# Tuning a helical minibinder against TerB

This site on tellurite resistance protein TerB, from Myxococcota, posed a mixed chemical problem: a helix with exposed hydrocarbon side chains, charged residues around them, and an adjoining loop with backbone groups available for hydrogen bonding. A binder had to cover the greasy part without stranding polar groups away from water. All structures and binding changes here were computed, and none was checked by experiment.

Target: MKPQNPSALHILAFVYLTFSHVTDGELSHEEIDTIARVLHGWVPDATSDQISRVIVDTAAWVHSVASDEERLAQAETYTHLMKEQMSEKQRSAVLVNLIELARADGKITATEEQFIGLLTRILGLG

Starting binder: MKTIDEYLKAFKEGKLDELSEEERKEFLKLGREKLRILVKNPDASAEEIKAVLKPMLEFMREFR

Folding the sequences together gives this model.
Amino acid sequence: MKPQNPSALHILAFVYLTFSHVTDGELSHEEIDTIARVLHGWVPDATSDQISRVIVDTAAWVHSVASDEERLAQAETYTHLMKEQMSEKQRSAVLVNLIELARADGKITATEEQFIGLLTRILGLG
Amino acid sequence: MKTIDEYLKAFKEGKLDELSEEERKEFLKLGREKLRILVKNPDASAEEIKAVLKPMLEFMREFR
Repeated sequence: MKPQNPSALHILAFVYLTFSHVTDGELSHEEIDTIARVLHGWVPDATSDQISRVIVDTAAWVHSVASDEERLAQAETYTHLMKEQMSEKQRSAVLVNLIELARADGKITATEEQFIGLLTRILGLG
Repeated sequence: MKTIDEYLKAFKEGKLDELSEEERKEFLKLGREKLRILVKNPDASAEEIKAVLKPMLEFMREFR
């Protein structure tokens, strides 16, 4: 299910959908809407259909990975690639996007905290 | 009700422990809103974003 030549947007989507997958196990409608808004912010000229296609393809990609350990390892690899290609402002925006995806009620799970902490360390924000 | 700036001041002063559960939810809501605005603003610097982002990350880590 992995796209043969994933775009930067597919890589971002993989990281965000992996976050949702390892924290909740299933992708809620609210999470899908948040991810769509977030991805659209990265590519303002994309149509809603293009964003939806990226999400559908990338969700299938995330699901096809054999385990959560492998999902996290791939997300970590992609985060290092993002670090190499992003400005400090863009790297900060990735973490802002993760905060948007985390639970709104002020309680985050240990898995959410671990994922956000990992990306914070890699992206050089603390 | 506090503004996001008042919550950030409380964070700098080590007073976030004094927030009620409702104030903690409000801080998260307002912080997310501020960060969304800053990320979309082409004139916002990485430093401006980090000034809100770092307290929010610390808060989420410590007050789950």

The 64-residue binder faced the site with helices 2 and 3. Each trial mutated the best binder so far, called the template.

## Trial 1

Predicted consequence of p.Arg36Ala with p.Arg64Gln: greatly weakened binding. Binder Arg36 had formed a salt bridge with target Glu100, despite lying near target Arg37, and the binder's terminal Arg64 had rested on target Ile108. No reliable complex emerged. Losing the bridge may have mattered, but neither mutation was tested alone.

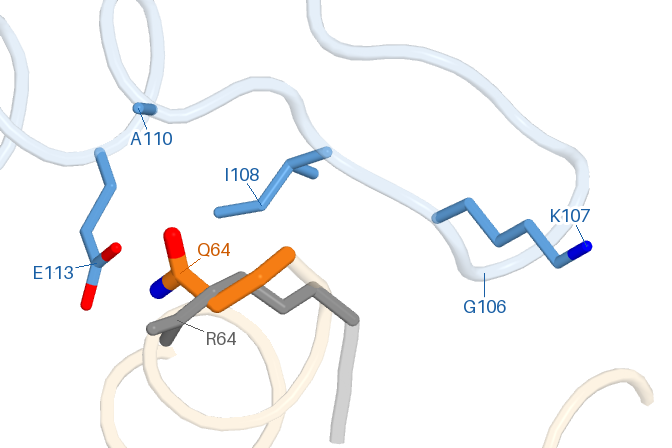
p.Arg64Gln overlaid on the template's pose, with the old side chain gray, the new one orange, and target Gly106, Lys107, Ile108, Ala110 and Glu113 blue. These views use one predicted model apiece and draw its polar contacts as dashes; a bond that most other predictions lack is treated as absent in the text.

## Trial 2

When p.Leu35Gly and p.Ala44Ser were made, predicted binding went up, and both entered the template. In helix 2, Gly35 only grazed target Val96, which leucine had leaned against. In the binder's loop, Ser44 kept the backbone hydrogen bond to target Lys89 and added another. Binder Arg32 also settled against target Glu100, while binder Arg61 eased off target Glu113. The added hydrogen bond plausibly helped, though its contribution was not isolated.

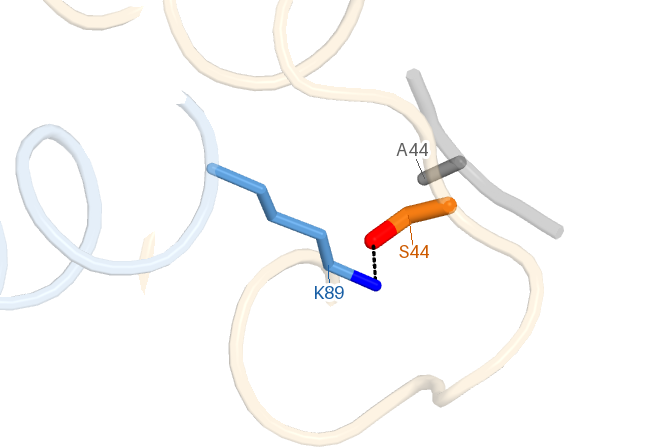
p.Ala44Ser beside target Lys89.

## Trial 3

With p.Leu28Tyr and p.Arg64Lys, affinity was expected to decrease sharply. Leu28 of helix 2 had lain against target Gly106, and binder Arg64 had by now paired with target Glu113. The variant could not be placed confidently. A bulky ring against the target loop or a shorter cation could have been responsible.

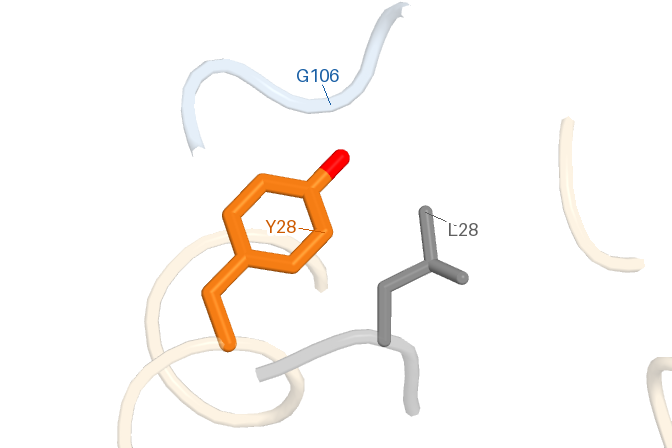
p.Leu28Tyr overlaid on the template's pose near target Gly106.

## Trial 4

Modelled consequence of p.Leu53Glu: much weaker binding. Leu53 of helix 3 had nestled among target Ser92, Leu95 and Val96, and glutamate left no dependable binding mode. This largely nonpolar patch probably could not repay the cost of stripping water from a carboxylate.

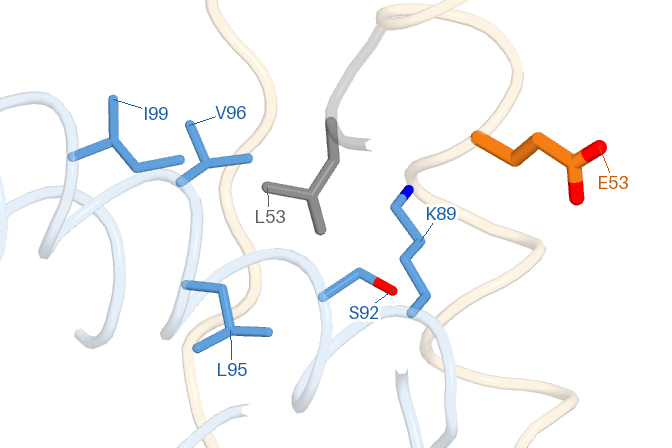
p.Leu53Glu overlaid on the template's pose near target Ser92, Leu95 and Val96.

## Trial 5

When the binder took p.Leu28Gln and p.Met60Tyr, computed binding went far down. Binder Leu28 had touched target Gly106, and Met60 of helix 3 had covered target Ile99 and Ile108. No convincing complex formed, perhaps because glutamine added polarity or the rigid tyrosine fitted poorly.

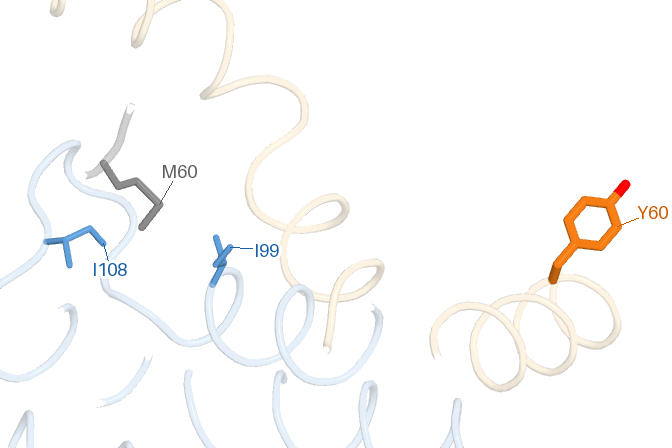
p.Met60Tyr overlaid on the template's pose near target Ile99 and Ile108.

## Trial 6

Given p.Lys25Asn and p.Val39Phe, affinity was predicted to fall steeply. On helix 2, Lys25 had only brushed target Asp105 and Gly106, whereas Val39 had sat against target Ala93 and Val96. The variant's placement was uncertain. Crowding by phenylalanine seemed the likelier cause, although the mutations were not separated.

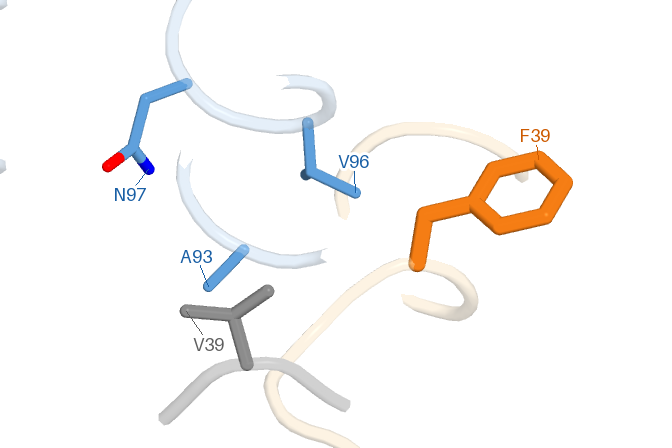
p.Val39Phe overlaid on the template's pose near target Ala93, Val96 and Asn97.

## Trial 7

Predicted consequence of p.Met60Ile: strengthened binding. Binder Ile60 retained methionine's contacts with target Ile99 and Ile108 and also reached target Glu113, although binder Leu28 left target Gly106. A branched, less flexible hydrocarbon may have filled this space at a lower cost in motion. The mutation was carried forward.

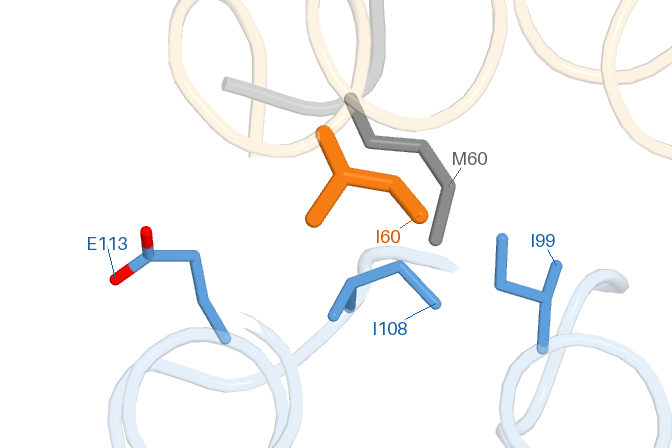
p.Met60Ile beside target Ile99, Ile108 and Glu113.

## Trial 8

When p.Arg61Asn was made in helix 3, modelled binding went down. Both side chains merely skimmed target Glu113, so the contacts did not explain the loss. Longer-range attraction between arginine and that carboxylate was one possibility.

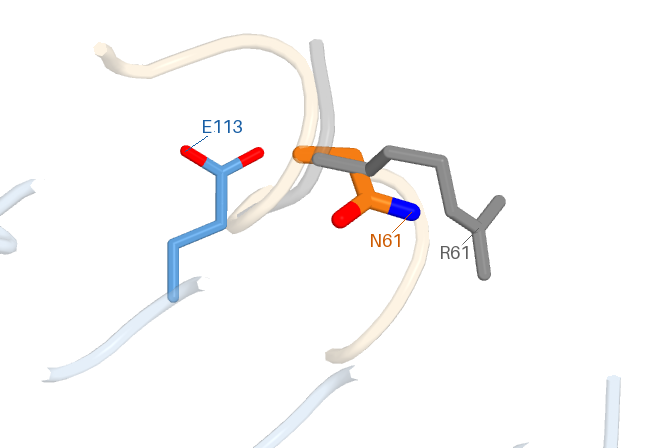
p.Arg61Asn beside target Glu113.

## Trial 9

With p.Arg36Lys and p.Glu48Arg, expected affinity decreased greatly. Binder Arg36 had lain along target Glu100 in a salt bridge, while Glu48 of helix 3 had no regular partner. No trustworthy pose remained. Lysine kept the charge but lacked arginine's broad hydrogen-bonding group, which may have mattered; the charge reversal at binder position 48 could also have contributed.

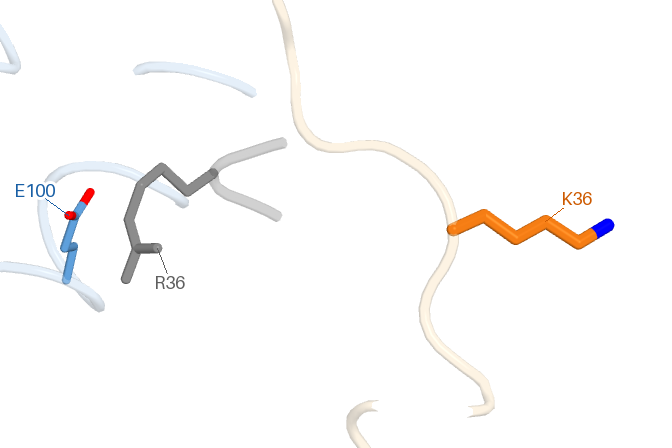
p.Arg36Lys overlaid on the template's pose near target Glu100.

## Trial 10

Computed consequence of p.Arg32Met: weakened binding. Arg32 of helix 2 had hydrogen-bonded to the backbone of target Ile99 and Glu100 while touching both and Ala104. Methionine lay against target Val96, Ile99 and Glu100 but could donate no side-chain hydrogen bonds. Nonpolar contact apparently did not make up for them.

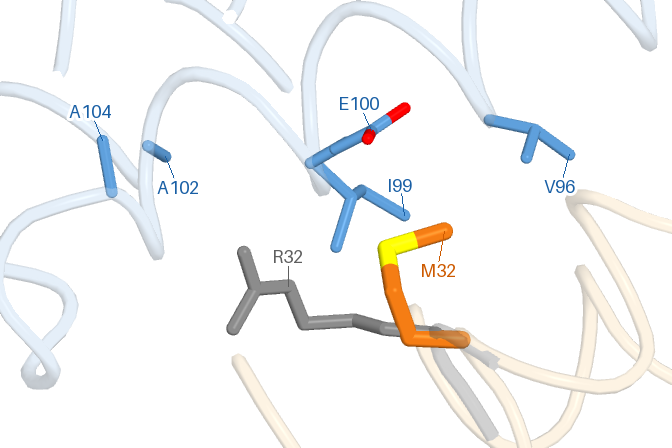
p.Arg32Met beside target Val96, Ile99, Glu100, Ala102 and Ala104.

## Trial 11

Once p.Arg36Leu and p.Lys50Pro were introduced, predicted binding dropped heavily. Binder Arg36 and Lys50 had formed salt bridges with target Glu100 and Glu88, respectively, and the variant found no reliable placement. Neither replacement could pair with an acid, and proline may also have distorted helix 3.

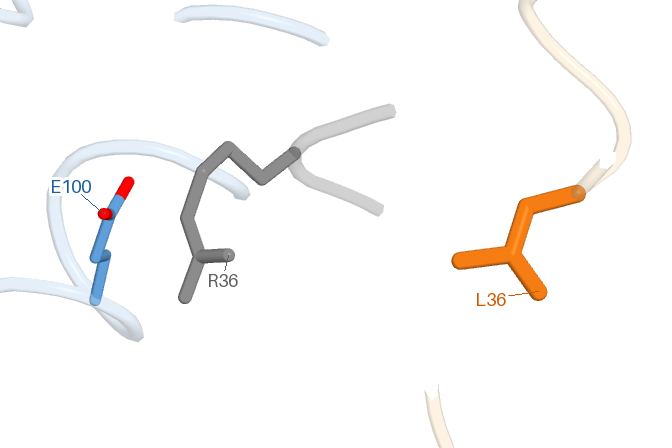
p.Arg36Leu overlaid on the template's pose near target Glu100.

## Trial 12

In the case of p.Leu53Phe, affinity was predicted to decrease sharply. Leucine's fit against target Ser92, Leu95 and Val96 gave way to an uncertain complex. Phenylalanine was hydrophobic too, which suggested that size and shape mattered here.

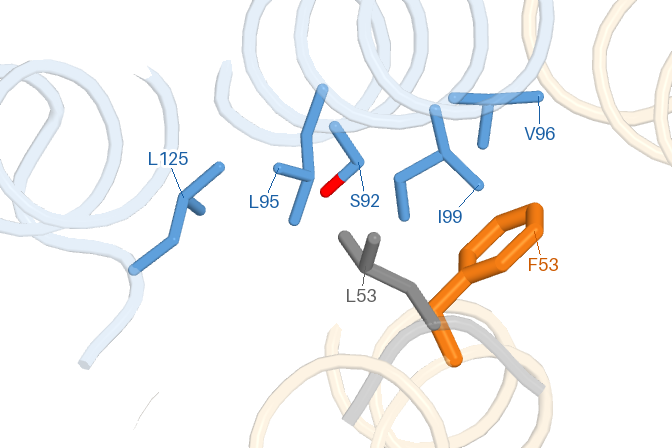
p.Leu53Phe with target Ser92, Leu95, Val96, Ile99 and Leu125.

## Trial 13

Modelled consequence of p.Glu21Asp with p.Leu53Phe: greatly weakened binding. In helix 2, the shorter Asp21 lost glutamate's salt bridge to target Lys107. Binder Phe53 kept target Leu95 and Val96 but exchanged Ser92 for Ile99 and Thr120. Meanwhile binder Lys50 lost its packing against target Glu88, and binder Leu57 and Ile60 came off target Ile99. The ring seemed to gain contacts at its neighbours' expense.

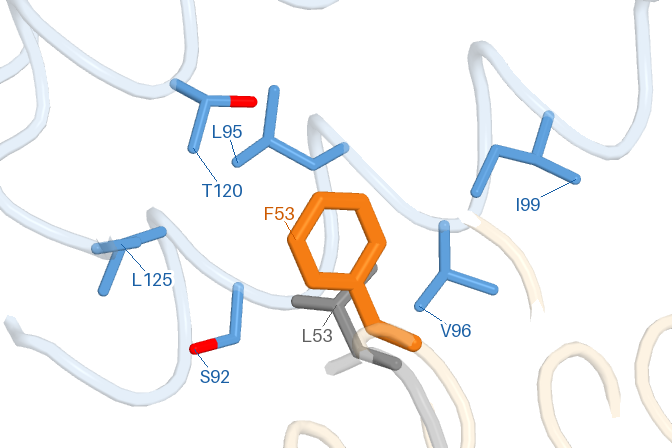
p.Leu53Phe with target Ser92, Leu95, Val96, Ile99 and Thr120.

## Trial 14

When p.Arg32Val and p.Met56Val were made, computed binding went down. Binder Val32 touched target Glu100 and Arg103 but lacked arginine's hydrogen bonds to the target backbone. In helix 3, Val56 preserved methionine's contact with target Ile99, and elsewhere binder Leu28 picked up target Arg103. The missing hydrogen bonds were the likelier cause, consistent with trial 10.

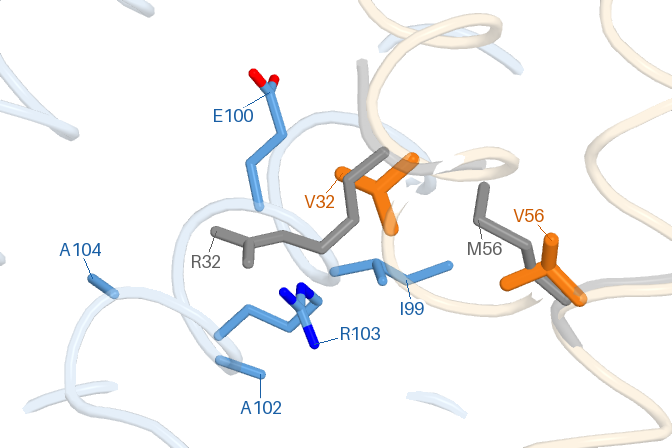
p.Arg32Val and p.Met56Val with target Ile99, Glu100 and Arg103.

## Trial 15

Given p.Lys50Glu and p.Leu53His, affinity was expected to fall a long way. Glutamate put a like charge where binder Lys50 had paired with target Glu88, and histidine put a polar ring where leucine had met target Ser92, Leu95 and Val96. Either could have explained why no credible pose emerged.

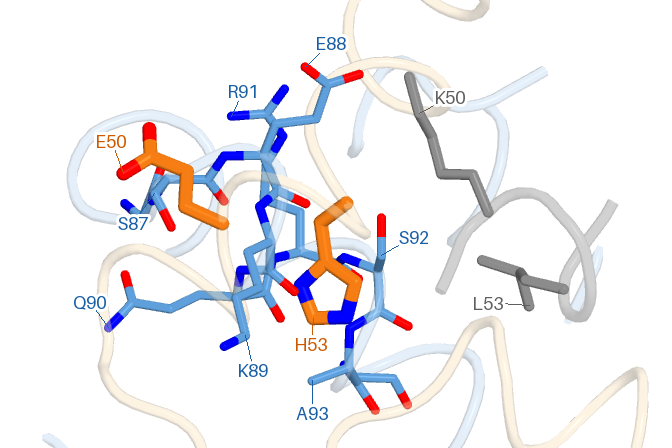
p.Lys50Glu and p.Leu53His overlaid on the template's pose near target Glu88, Lys89 and Ser92.

## Trial 16

Predicted consequence of p.Ala46Asp with p.Leu53Ile: much weaker binding. Ala46 of helix 3 had tucked against target Glu88 and Lys89, so aspartate risked repulsion from the former. Isoleucine, branching nearer the backbone, may have fitted target Ser92, Leu95 and Val96 less well than leucine. The complex was too uncertain to distinguish these explanations.

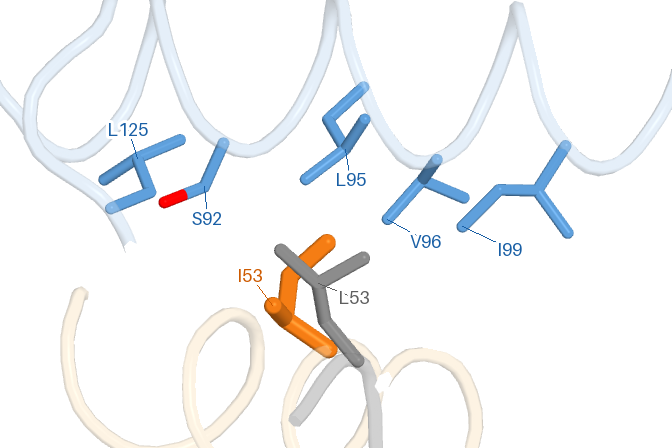
p.Leu53Ile with target Ser92, Leu95, Val96, Ile99 and Leu125.

## Trial 17

When p.Lys25Arg was made, predicted binding stayed about the same. Arginine replaced lysine's glancing contacts at target Asp105 and Gly106 with a hydrogen bond to the Asp105 backbone. At the rim, competition from water may have cancelled the benefit. The template kept lysine.

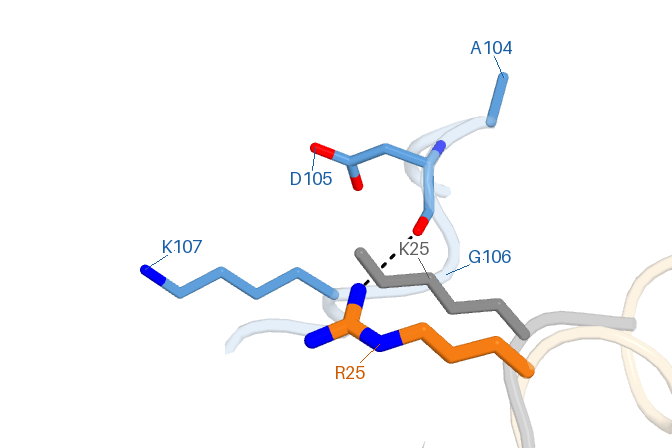
p.Lys25Arg beside target Ala104, Asp105, Gly106 and Lys107.

## Trial 18

With p.Glu6Asp and p.Asp17Gly, affinity was predicted to increase, and both were kept. Neither binder position, one in helix 1 and the other in the following loop, touched the target consistently before or after. Binder Leu28 regained target Gly106, possibly through a small shift in the scaffold, but no direct contact of either mutation explained the gain.

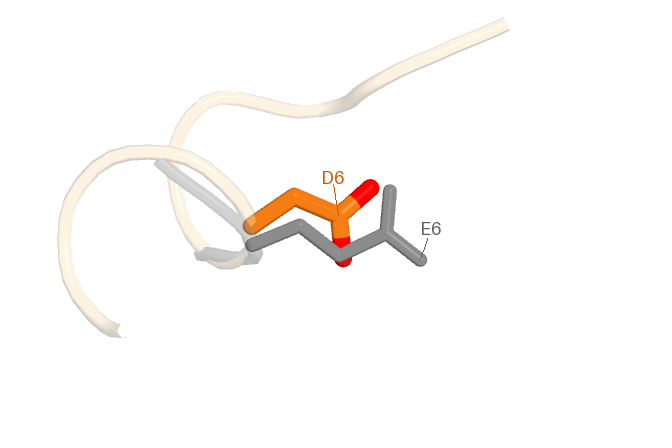
p.Glu6Asp, with no target residue close enough to draw.

## What this target wants from a binder

The best design carried p.Glu6Asp, p.Asp17Gly, p.Leu35Gly, p.Ala44Ser and p.Met60Ile. It was predicted to bind far better than the starting binder, with a confidently modelled interface.

Final binder: MKTIDDYLKAFKEGKLGELSEEERKEFLKLGREKGRILVKNPDSSAEEIKAVLKPMLEFIREFR

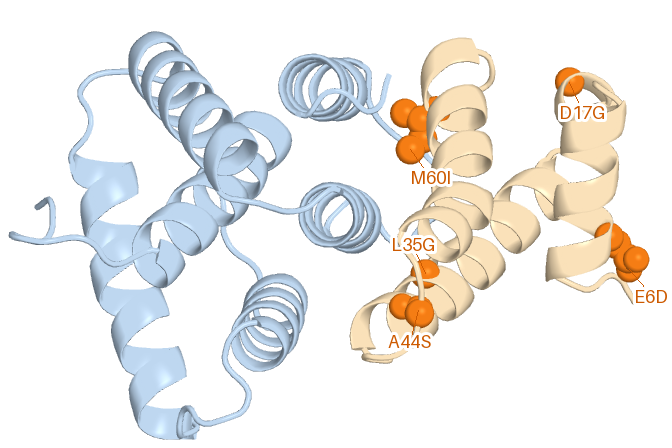
The final complex, with the target pale blue, the binder pale orange, and side chains that differ from the start as orange spheres.

The predictions favored an aliphatic centre: binder Leu53 against target Ser92, Leu95 and Val96; binder Val39 against target Ala93 and Val96; and binder Met56, Leu57 and Ile60 around target Ile99. Isoleucine outperformed methionine at binder position 60, while every design that replaced Leu53 fared far worse.

Around that centre, they favored specific polar partners: binder Arg32 donating hydrogen bonds to the target backbone, binder Arg36 and Lys50 pairing with target Glu100 and Glu88, and binder Ser44 engaging target Lys89. Binder Arg61 and Arg64 were best kept near target Glu113. The evidence for binder positions 36, 39, 44, 50 and 64 came only from paired mutations and was therefore less certain.

The predictions argued against charge or rings at binder position 53 and hydrophobic replacements for Arg32. More tentatively, they disfavored aromatic bulk at binder positions 28, 39 and 60, acids facing target Glu88, and proline within helix 3.